The target is a RelE/ParE family toxin from a type II toxin-antitoxin system of Brevundimonas.

Target sequence: MNIEFAQRALQDMRAQTDFIAGDKPGAALMVASRIESSIRNLSEFPNLGRAGSRAGTRELRVPKTPFIVVYRIAKSKVVILRIRHAAQNWR

Starting antibody Fv, numbered sequentially along each chain: VH: EVQLVQSGAEVKKPGASVKVSCEASGYNIAKFIMNWVRQATGQGPEWMGWMFMRYRAFGYAQKFQGRVTLTGDTSISTAYMELSSLRSEDTAVYYCARSNTTRLFLMDWKLDLWGRGTLVTVSS VL: DIVMTQSPSILSASVGDRVTITCRASQTVSDSLAWYQQKPAEAPKLLIYKASNLYSGVPSRFSGSGSGTEFTLTISSLQPDDFGIYYCQQNYFSDLNFGQGTKVEIK

Predicted structure:
């Protein structure tokens, strides 16, 4: 399945990138690799995440990171809605 | 040499669709984000959307959501932008432009390689 | 939507002049701002990224400064090859908005 990024999810990726790269650039590369691998898994296994807190959404924890991918399954694609930190409240 | 070669100018009627091609040479098209930008005469550029073929990932600017479709074919090193339900206001030069980043999460949005543009004219 | 406003719209200057173009963002974009040069019938070319970083191969007479909502592009000594239209672009928000352009004409 193809992966569509909502504008807000893209903004989330940039915000998390800036935070990590400012502190530990090597850690940013490791986190990026894990998020990328998790998103690839959703392309093949779209039901891998658990039911999300909002109706129609699913949540996938990115292994060995504090990040959670919030998404929905549409007709022929997965739509990434948010990429949030597990300790953060989000809407 | 690294370059983007776009398809030739097109003339369309209102309500039709147009599909512009962008062939990359000198690099692997799948490893970098491809953007699409248009520019009407006398106007500033306007970003339309992006595609990262390696990850089958894409996104569209809100203004074009529902009318634009980005696709690609790595076997011929080519990206495509299709715009449907054309209006006279869609008359513009359409550019493909590369972001020099190989990472989905650590994207860099500066546009450092541009095609020469494809003029699309929509006239009744 | 982030509105990027450039001033002046048109700037006439002589070879050797110091030229300054201003770009204002409707909300803070941190330092995530790029400048492009566009000559007639050509695609834009990247000059400056992240407000002040000179892109590879761009002459050192070009410089950028600013952060937040106010940014400037400066050409320290205008050359004949520098005529054209200059655009700023914010890339802090995913909308990637461009300014309306500043045309630099040789007097």
């Amino acid at each position: 399945m193809n992966i569509e990024f909502a504008q807000r999810a893209l903004q989330d990726m940039r915000a998390q990138t800036d935070f990590i790269a400012g502190d530990k650039p090597g850690a940013a590369l490791m986190v990026a690799s894990r998020i990328e691998s998790s998103i690839r898994n959703l392309s093949e296994f779209p039901n891998l995440g658990r039911a999300g807190s909002r109706a129609g959404t699913r949540e996938l924890r990115v292994p060995k990171t504090p990040f959670i991918v919030v998404y929905r399954i549409a007709k022929s694609k997965v739509v990434i809605l948010r990429i949030r930190h597990a300790a953060q409240n989000w809407r | 040499e690294v370059q983007l070669v776009q398809s030739g100018a097109e003339v369309k009627k209102p309500g039709a669709s147009v599909k512009v091609s962008c062939e990359a040479s000198g690099y692997n098209i799948a490893k970098f984000i491809m953007n699409w930008v248009r520019q009407a005469t006398g106007q500033g550029p306007e970003w339309m959307g992006w595609m990262f073929m390696r990850y089958r990932a894409f996104g569209y600017a809100q203004k074009f959501q529902g009318r634009v479709t980005l696709t690609g074919d790595t076997s011929i090193s080519t990206a495509y932008m299709e715009l449907s339900s054309l209006r006279s206001e869609d008359t513009a030069v359409y550019y493909c432009a590369r972001s020099n980043t190989t990472r989905l999460f650590l994207m860099d949005w500066k546009l450092d390689l541009w095609g020469r543009g494809t003029l699309v004219t929509v006239s009744s | 939507d982030i509105v990027m406003t450039q001033s002046p719209s048109i700037l006439s200057a002589s070879v050797g002049d110091r030229v300054t173009i201003t770009c204002r963002a409707s909300q803070t974009v941190s330092d995530s701002l790029a400048w492009y040069q566009q000559k007639p019938a050509e695609a834009p070319k990247l000059l400056i990224y992240k407000a002040s970083n000179l892109y590879s191969g761009v002459p050192s007479r070009f410089s950028g400064s600013g952060s937040g909502t106010e940014f400037t592009l400066t050409i320290s000594s205008l050359q004949p090859d520098d005529f054209g239209i200059y655009y700023c672009q914010q890339n802090y928000f995913s909308d990637l908005n461009f300014g309306q352009g500043t045309k630099v004409e040789i007097k």

All structures and binding outcomes here are computed rather than measured.

What does VL Y92H/F93Y do to the starting design? In CDR-L3, Y92 grazes target Q11 and R14, while F93 rests against Q11.

Prediction: The candidate binds worse. Both new residues form backbone hydrogen bonds with target R14, which apparently cannot offset the lost packing against Q11. The starting design remains the parent, the best so far.

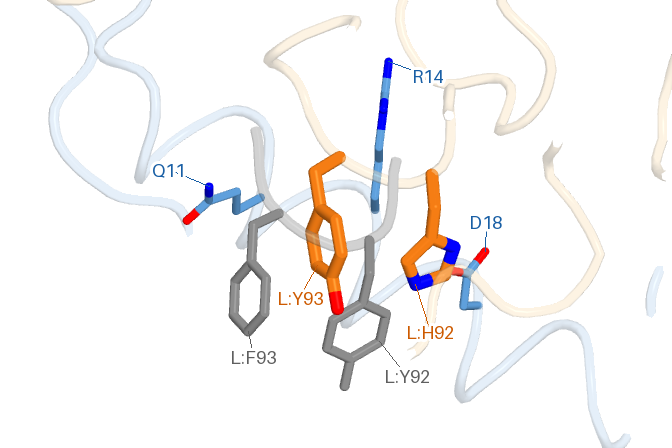
VL Y92H/F93Y near target Q11, R14 and D18, with old side chains gray, new ones orange and target residues blue. Dashes in these pictures mark polar contacts in a single prediction; the discussion ignores those that don't recur across predictions.

How about VH L106K with VL S94D? L106, in CDR-H3, lies against target T17, L29 and A32. S94 hydrogen-bonds to target Q7 and Q11 and touches L10.

Prediction: This pair ranks lower. K106 finds no stable contact, and D94 loses serine's hydrogen bonds. A charge probably suits the largely nonpolar patch around target L29 poorly.

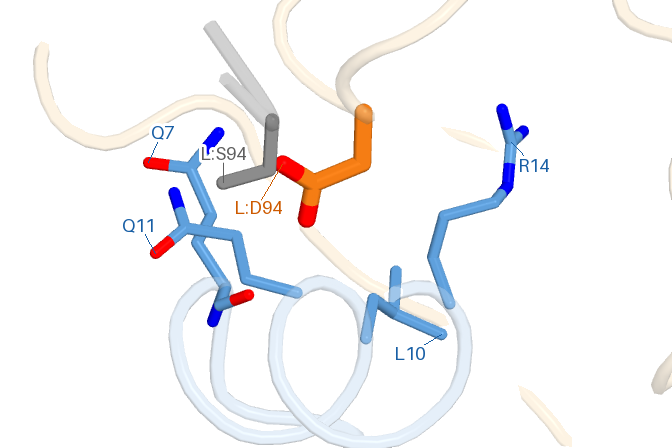
VL S94D near target Q7, L10, Q11 and R14.

What follows from VH M107S with VL F93R? M107, in CDR-H3, has no lasting target contact, and F93 leans on target Q11.

Prediction: The candidate binds better and becomes the parent. R93 makes a backbone hydrogen bond with target R14, and VH Q62 and VL S94 now pack against target Q7. Y93 made a backbone bond with R14 too, so that alone is an unlikely explanation. S107 has no steady contact.

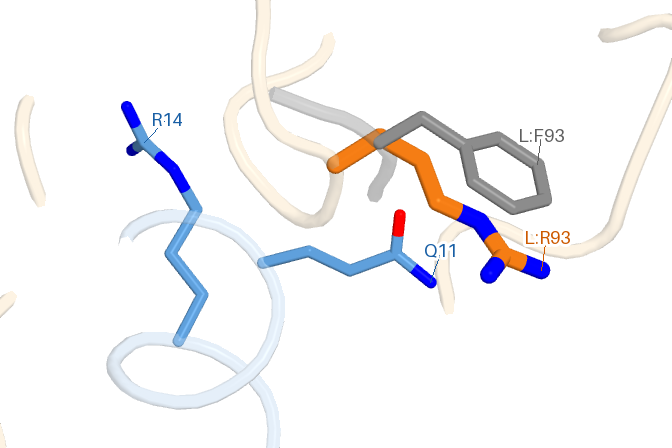
VL F93R near target Q11 and R14.

How does VH L104Y/L106V fare? L104 touches target M13 and E36, while L106 now covers T17, A28, L29 and A32.

Prediction: A much weaker binder is expected. Y104 contacts target F5 and E36, but V106 makes only a backbone hydrogen bond with R14. Valine may be too short to reach leucine's patch.

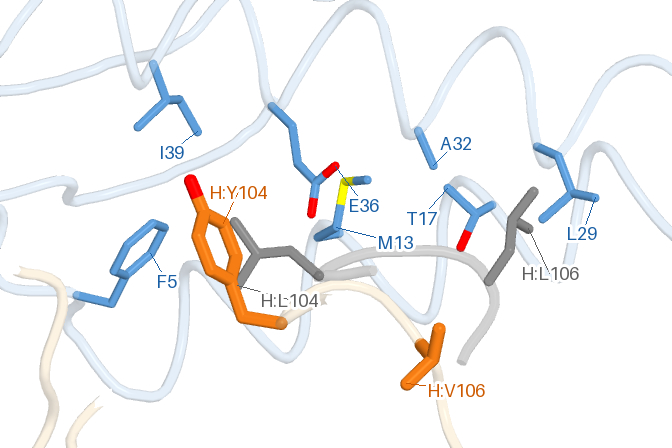
VH L104Y/L106V near target F5, M13, T17, L29, A32 and E36.

And VH W50M/L106Q? W50, in CDR-H2, sits against target F5 and L10, and L106 occupies its patch around L29.

Prediction: The mutations are very damaging. M50 only brushes its partners and Q106 loses steady contact, suggesting that two nonpolar anchors have weakened together.

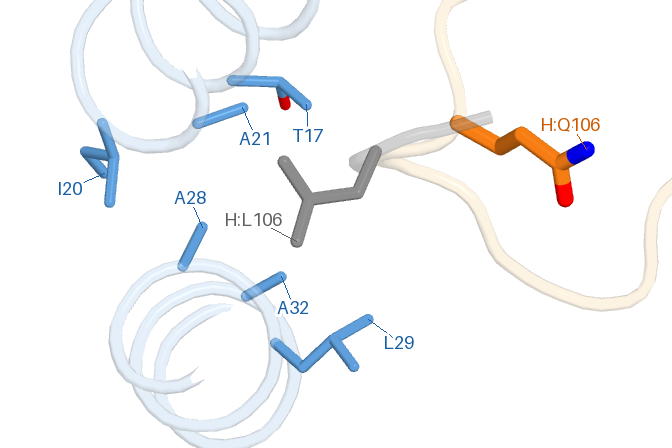
VH L106Q near target T17, A28, L29 and A32.

What happens with VH R56I and VL R93K? R56, in CDR-H2, touches target M1, hydrogen-bonds to N2 and pairs backbones with I3. R93 has its backbone bond with target R14.

Prediction: This candidate ranks far lower, although both backbone interactions survive and K93 adds contact with target Q11. I56 loses the M1 contact and cannot hydrogen-bond to N2 through its side chain, which may contribute.

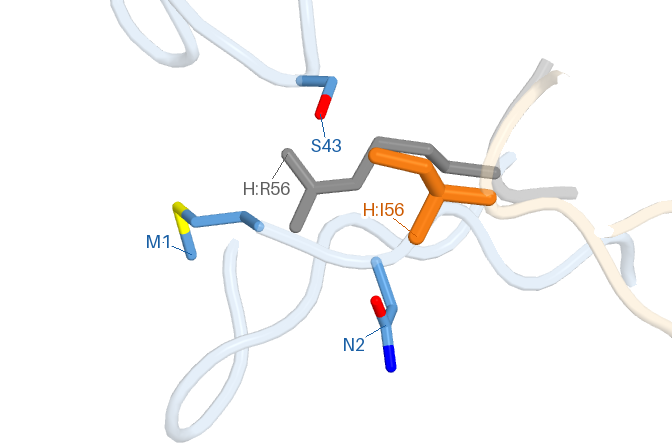
VH R56I near target M1, N2 and S43.

Next, what of VL S30N/L96I? S30, in CDR-L1, skims target D18, and L96, in CDR-L3, lies against target R14.

Prediction: Binding is much worse. Neither new residue holds a contact, and VL Y92 loses a hydrogen bond to target D18. Isoleucine branches nearer the backbone and may fit R14 less well, though the contacts hardly explain so large a drop.

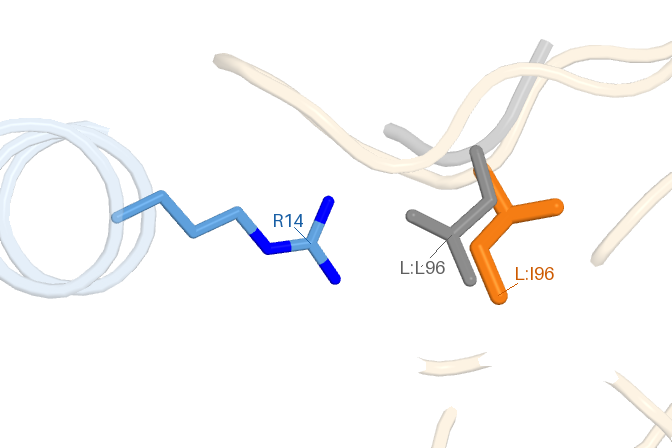
VL L96I near target R14.

Where does VH L106M/W109Y lead? L106 covers the patch around target L29, and W109, also in CDR-H3, spans target L10, M13 and R14.

Prediction: The result ranks far below the parent. M106 keeps most of leucine's partners but misses L29, and Y109 has no stable contact. Shape seems to matter even among similar side chains.

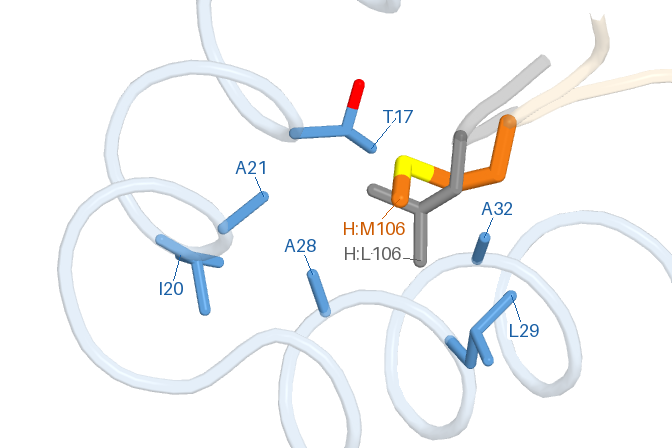
VH L106M near target T17, A28, L29 and A32.

What is the effect of VH R103S/L106D? R103, in CDR-H3, forms a salt bridge with target E36 and a hydrogen bond to S33, while L106 supplies nonpolar packing.

Prediction: The pair is strongly damaging. S103 hydrogen-bonds to E36 but cannot pair charges with it, and D106 disengages, plausibly because a carboxylate is costly to bury.

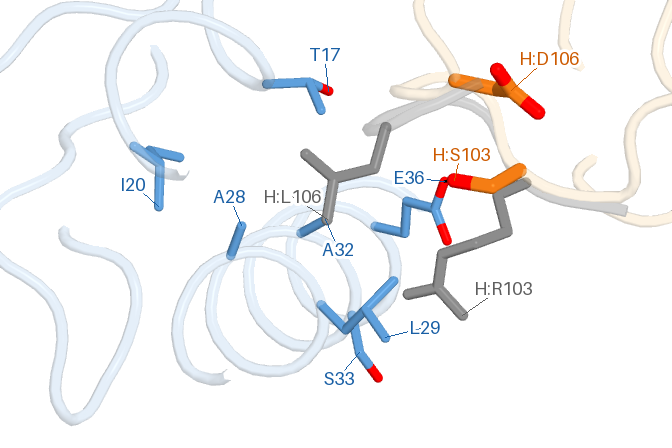
VH R103S/L106D near target T17, L29, A32, S33 and E36.

How does the parent take VL N91Q/L96Q? In CDR-L3, N91 lightly contacts target R14, and L96 presses against it.

Prediction: The candidate is a far weaker binder. Q91 gains a backbone hydrogen bond with R14, but Q96 only grazes it. VH F105 and L106 also lose contacts, so the disturbance may spread into CDR-H3.

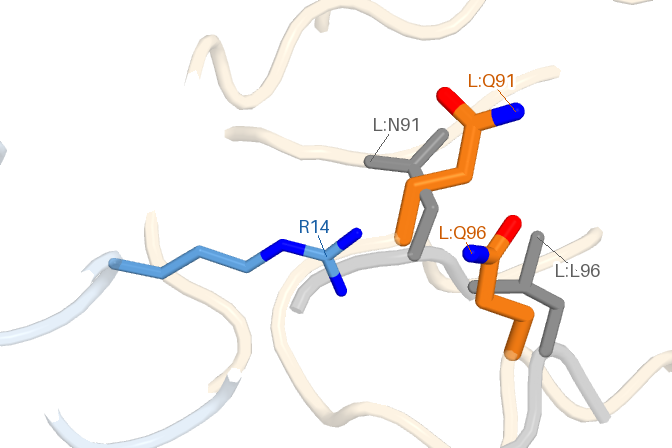
VL N91Q/L96Q near target R14.

What about VH R56K/G59S, both in CDR-H2? R56 engages target M1, N2 and I3, and G59 makes faint contact with F5.

Prediction: It ranks lower, even though S59 adds hydrogen bonds to target F5 and Q7. Like isoleucine, K56 loses the M1 contact and the N2 hydrogen bond, so positive charge alone may not replace arginine.

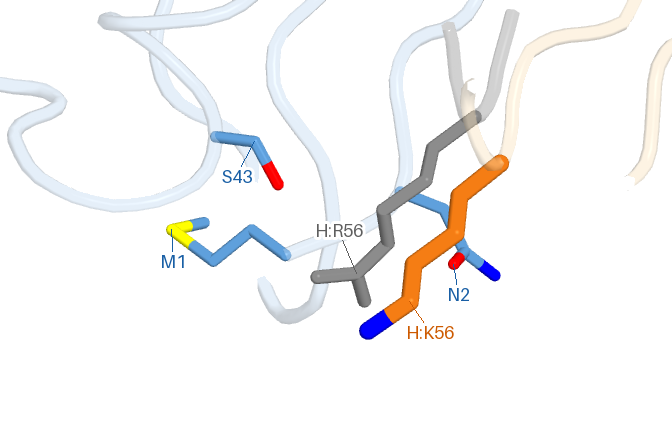
VH R56K near target M1, N2 and S43.

What comes of VH W109D with VL L96D? Both original residues contact target R14, and W109 also reaches L10 and M13.

Prediction: This candidate binds worse. D96 forms a salt bridge with R14, but D109 hardly meets the target. The charge pair probably does not repay the loss of tryptophan's broad surface.

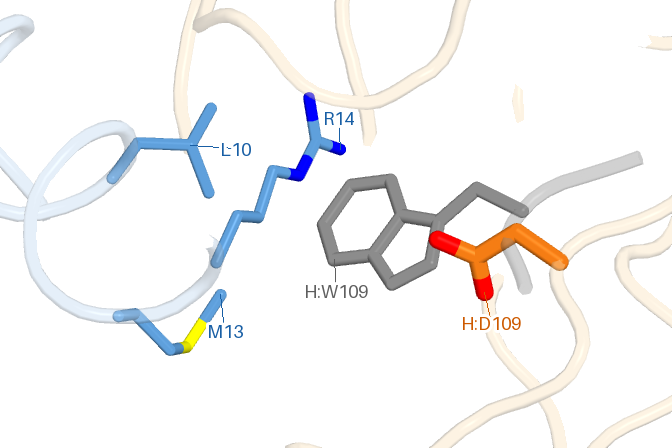
VH W109D near target L10, M13 and R14.

And if the mutations are VH R56Y/W109D? R56 lies along the target's N-terminus, and W109 along the helix carrying target L10, M13 and R14.

Prediction: The candidate ranks far lower and cannot be placed reliably on the target, so there are no contacts to interpret. Disturbing two separate anchors is a possible cause.

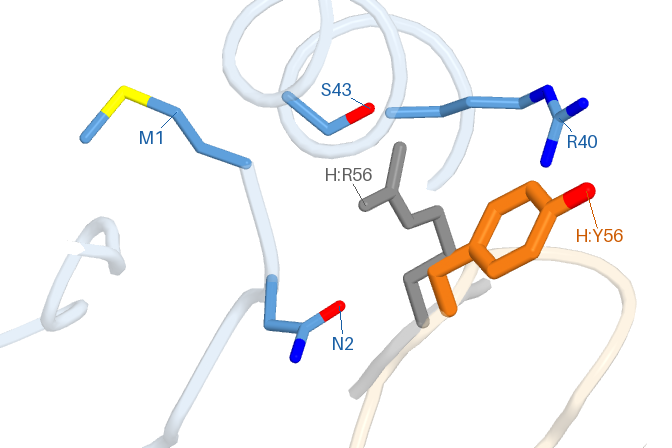
VH R56Y near target M1, N2, R40 and S43.

What does VH Y55L/F105A bring? Y55, in CDR-H2, rests on target R40. F105, in CDR-H3, contacts target M13, A32, I35, E36, I39 and I83.

Prediction: A stronger binder is expected, and it becomes the parent. L55 touches both E36 and R40, and VH R54 gains a salt bridge with E36. A105 keeps M13 and A32 and adds a backbone hydrogen bond with T17. Smaller side chains may let the loops settle differently, though neither mutation is tested alone.

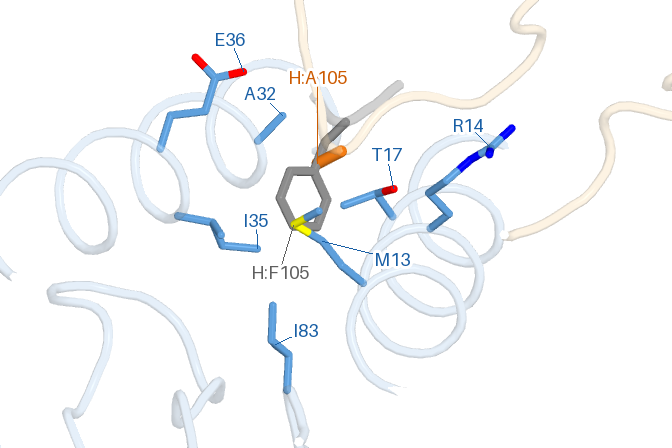
VH F105A near target M13, T17, A32, I35, E36 and I83.

How do VH F52L and VL D95P compare? F52, in CDR-H2, brushes target E36, and D95, in CDR-L3, hydrogen-bonds to target Q7.

Prediction: The pair is advantageous and is carried forward. L52 has no steady contact and P95 only skims Q7, while VH R54 gains a backbone hydrogen bond with target R40. Direct contacts explain little here, and the benefit may lie in loop shape.

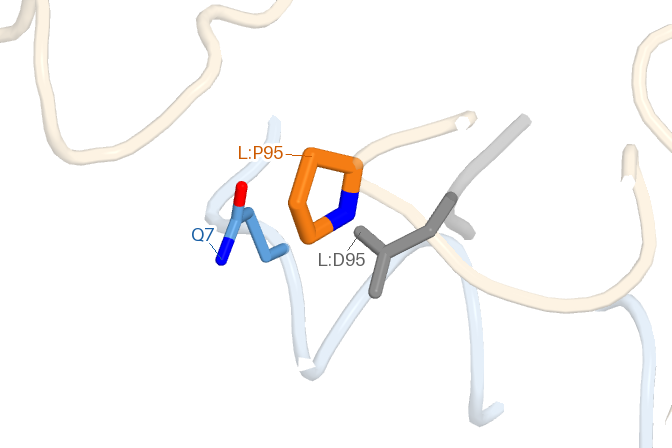
VL D95P near target Q7.

What changes with VH F58V and VL P95Q? F58, in CDR-H2, lies over target N2, I3 and E4 and pairs backbones with I3 and F5. P95 grazes target Q7.

Prediction: The mutations are tolerated, ranking about level with the parent, which is retained. V58 keeps the backbone pairing and the E4 contact, suggesting that the ring is dispensable. Q95 stays peripheral, so proline itself may not be essential.

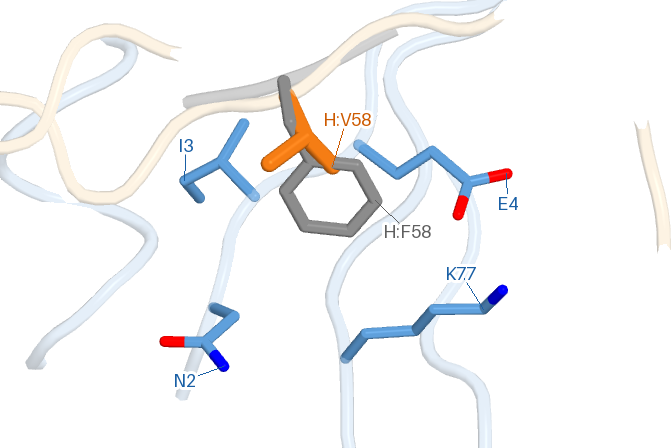
VH F58V near target N2, I3, E4 and K77.

The best design carries VH F52L/Y55L/F105A/M107S and VL F93R/D95P. It is predicted to bind far better than the start, with a confidently modelled interface.

Final sequence: VH: EVQLVQSGAEVKKPGASVKVSCEASGYNIAKFIMNWVRQATGQGPEWMGWMLMRLRAFGYAQKFQGRVTLTGDTSISTAYMELSSLRSEDTAVYYCARSNTTRLALSDWKLDLWGRGTLVTVSS VL: DIVMTQSPSILSASVGDRVTITCRASQTVSDSLAWYQQKPAEAPKLLIYKASNLYSGVPSRFSGSGSGTEFTLTISSLQPDDFGIYYCQQNYRSPLNFGQGTKVEIK

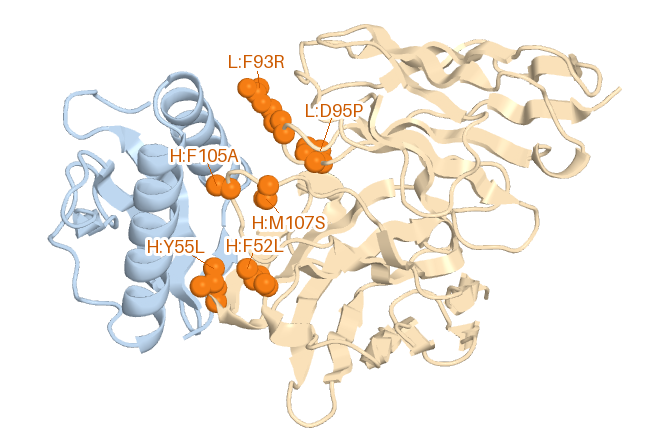
The final complex, with the target pale blue, the binder pale orange and mutated side chains as orange spheres.

For this target, the predictions favor backbone pairing of VH 56 and 58 with the strand at target I3 and F5, with arginine at 56 and either phenylalanine or valine at 58. They favor nonpolar cover for the neighboring surface: VH W50 on target F5 and L10, VH W109 on L10 and R14, and VH L106 on T17, A28 and L29. In the best model, VH R54 pairs with target E36, L55 meets E36 and R40, and small residues at VH 105 and 107 sit close to target R14.

The predictions argue against replacing VH R56, L106 or W109, or VL L96, even conservatively. They also discourage trading nonpolar packing for an extra hydrogen bond or salt bridge. Because every candidate changes two residues, each single-position preference remains an inference.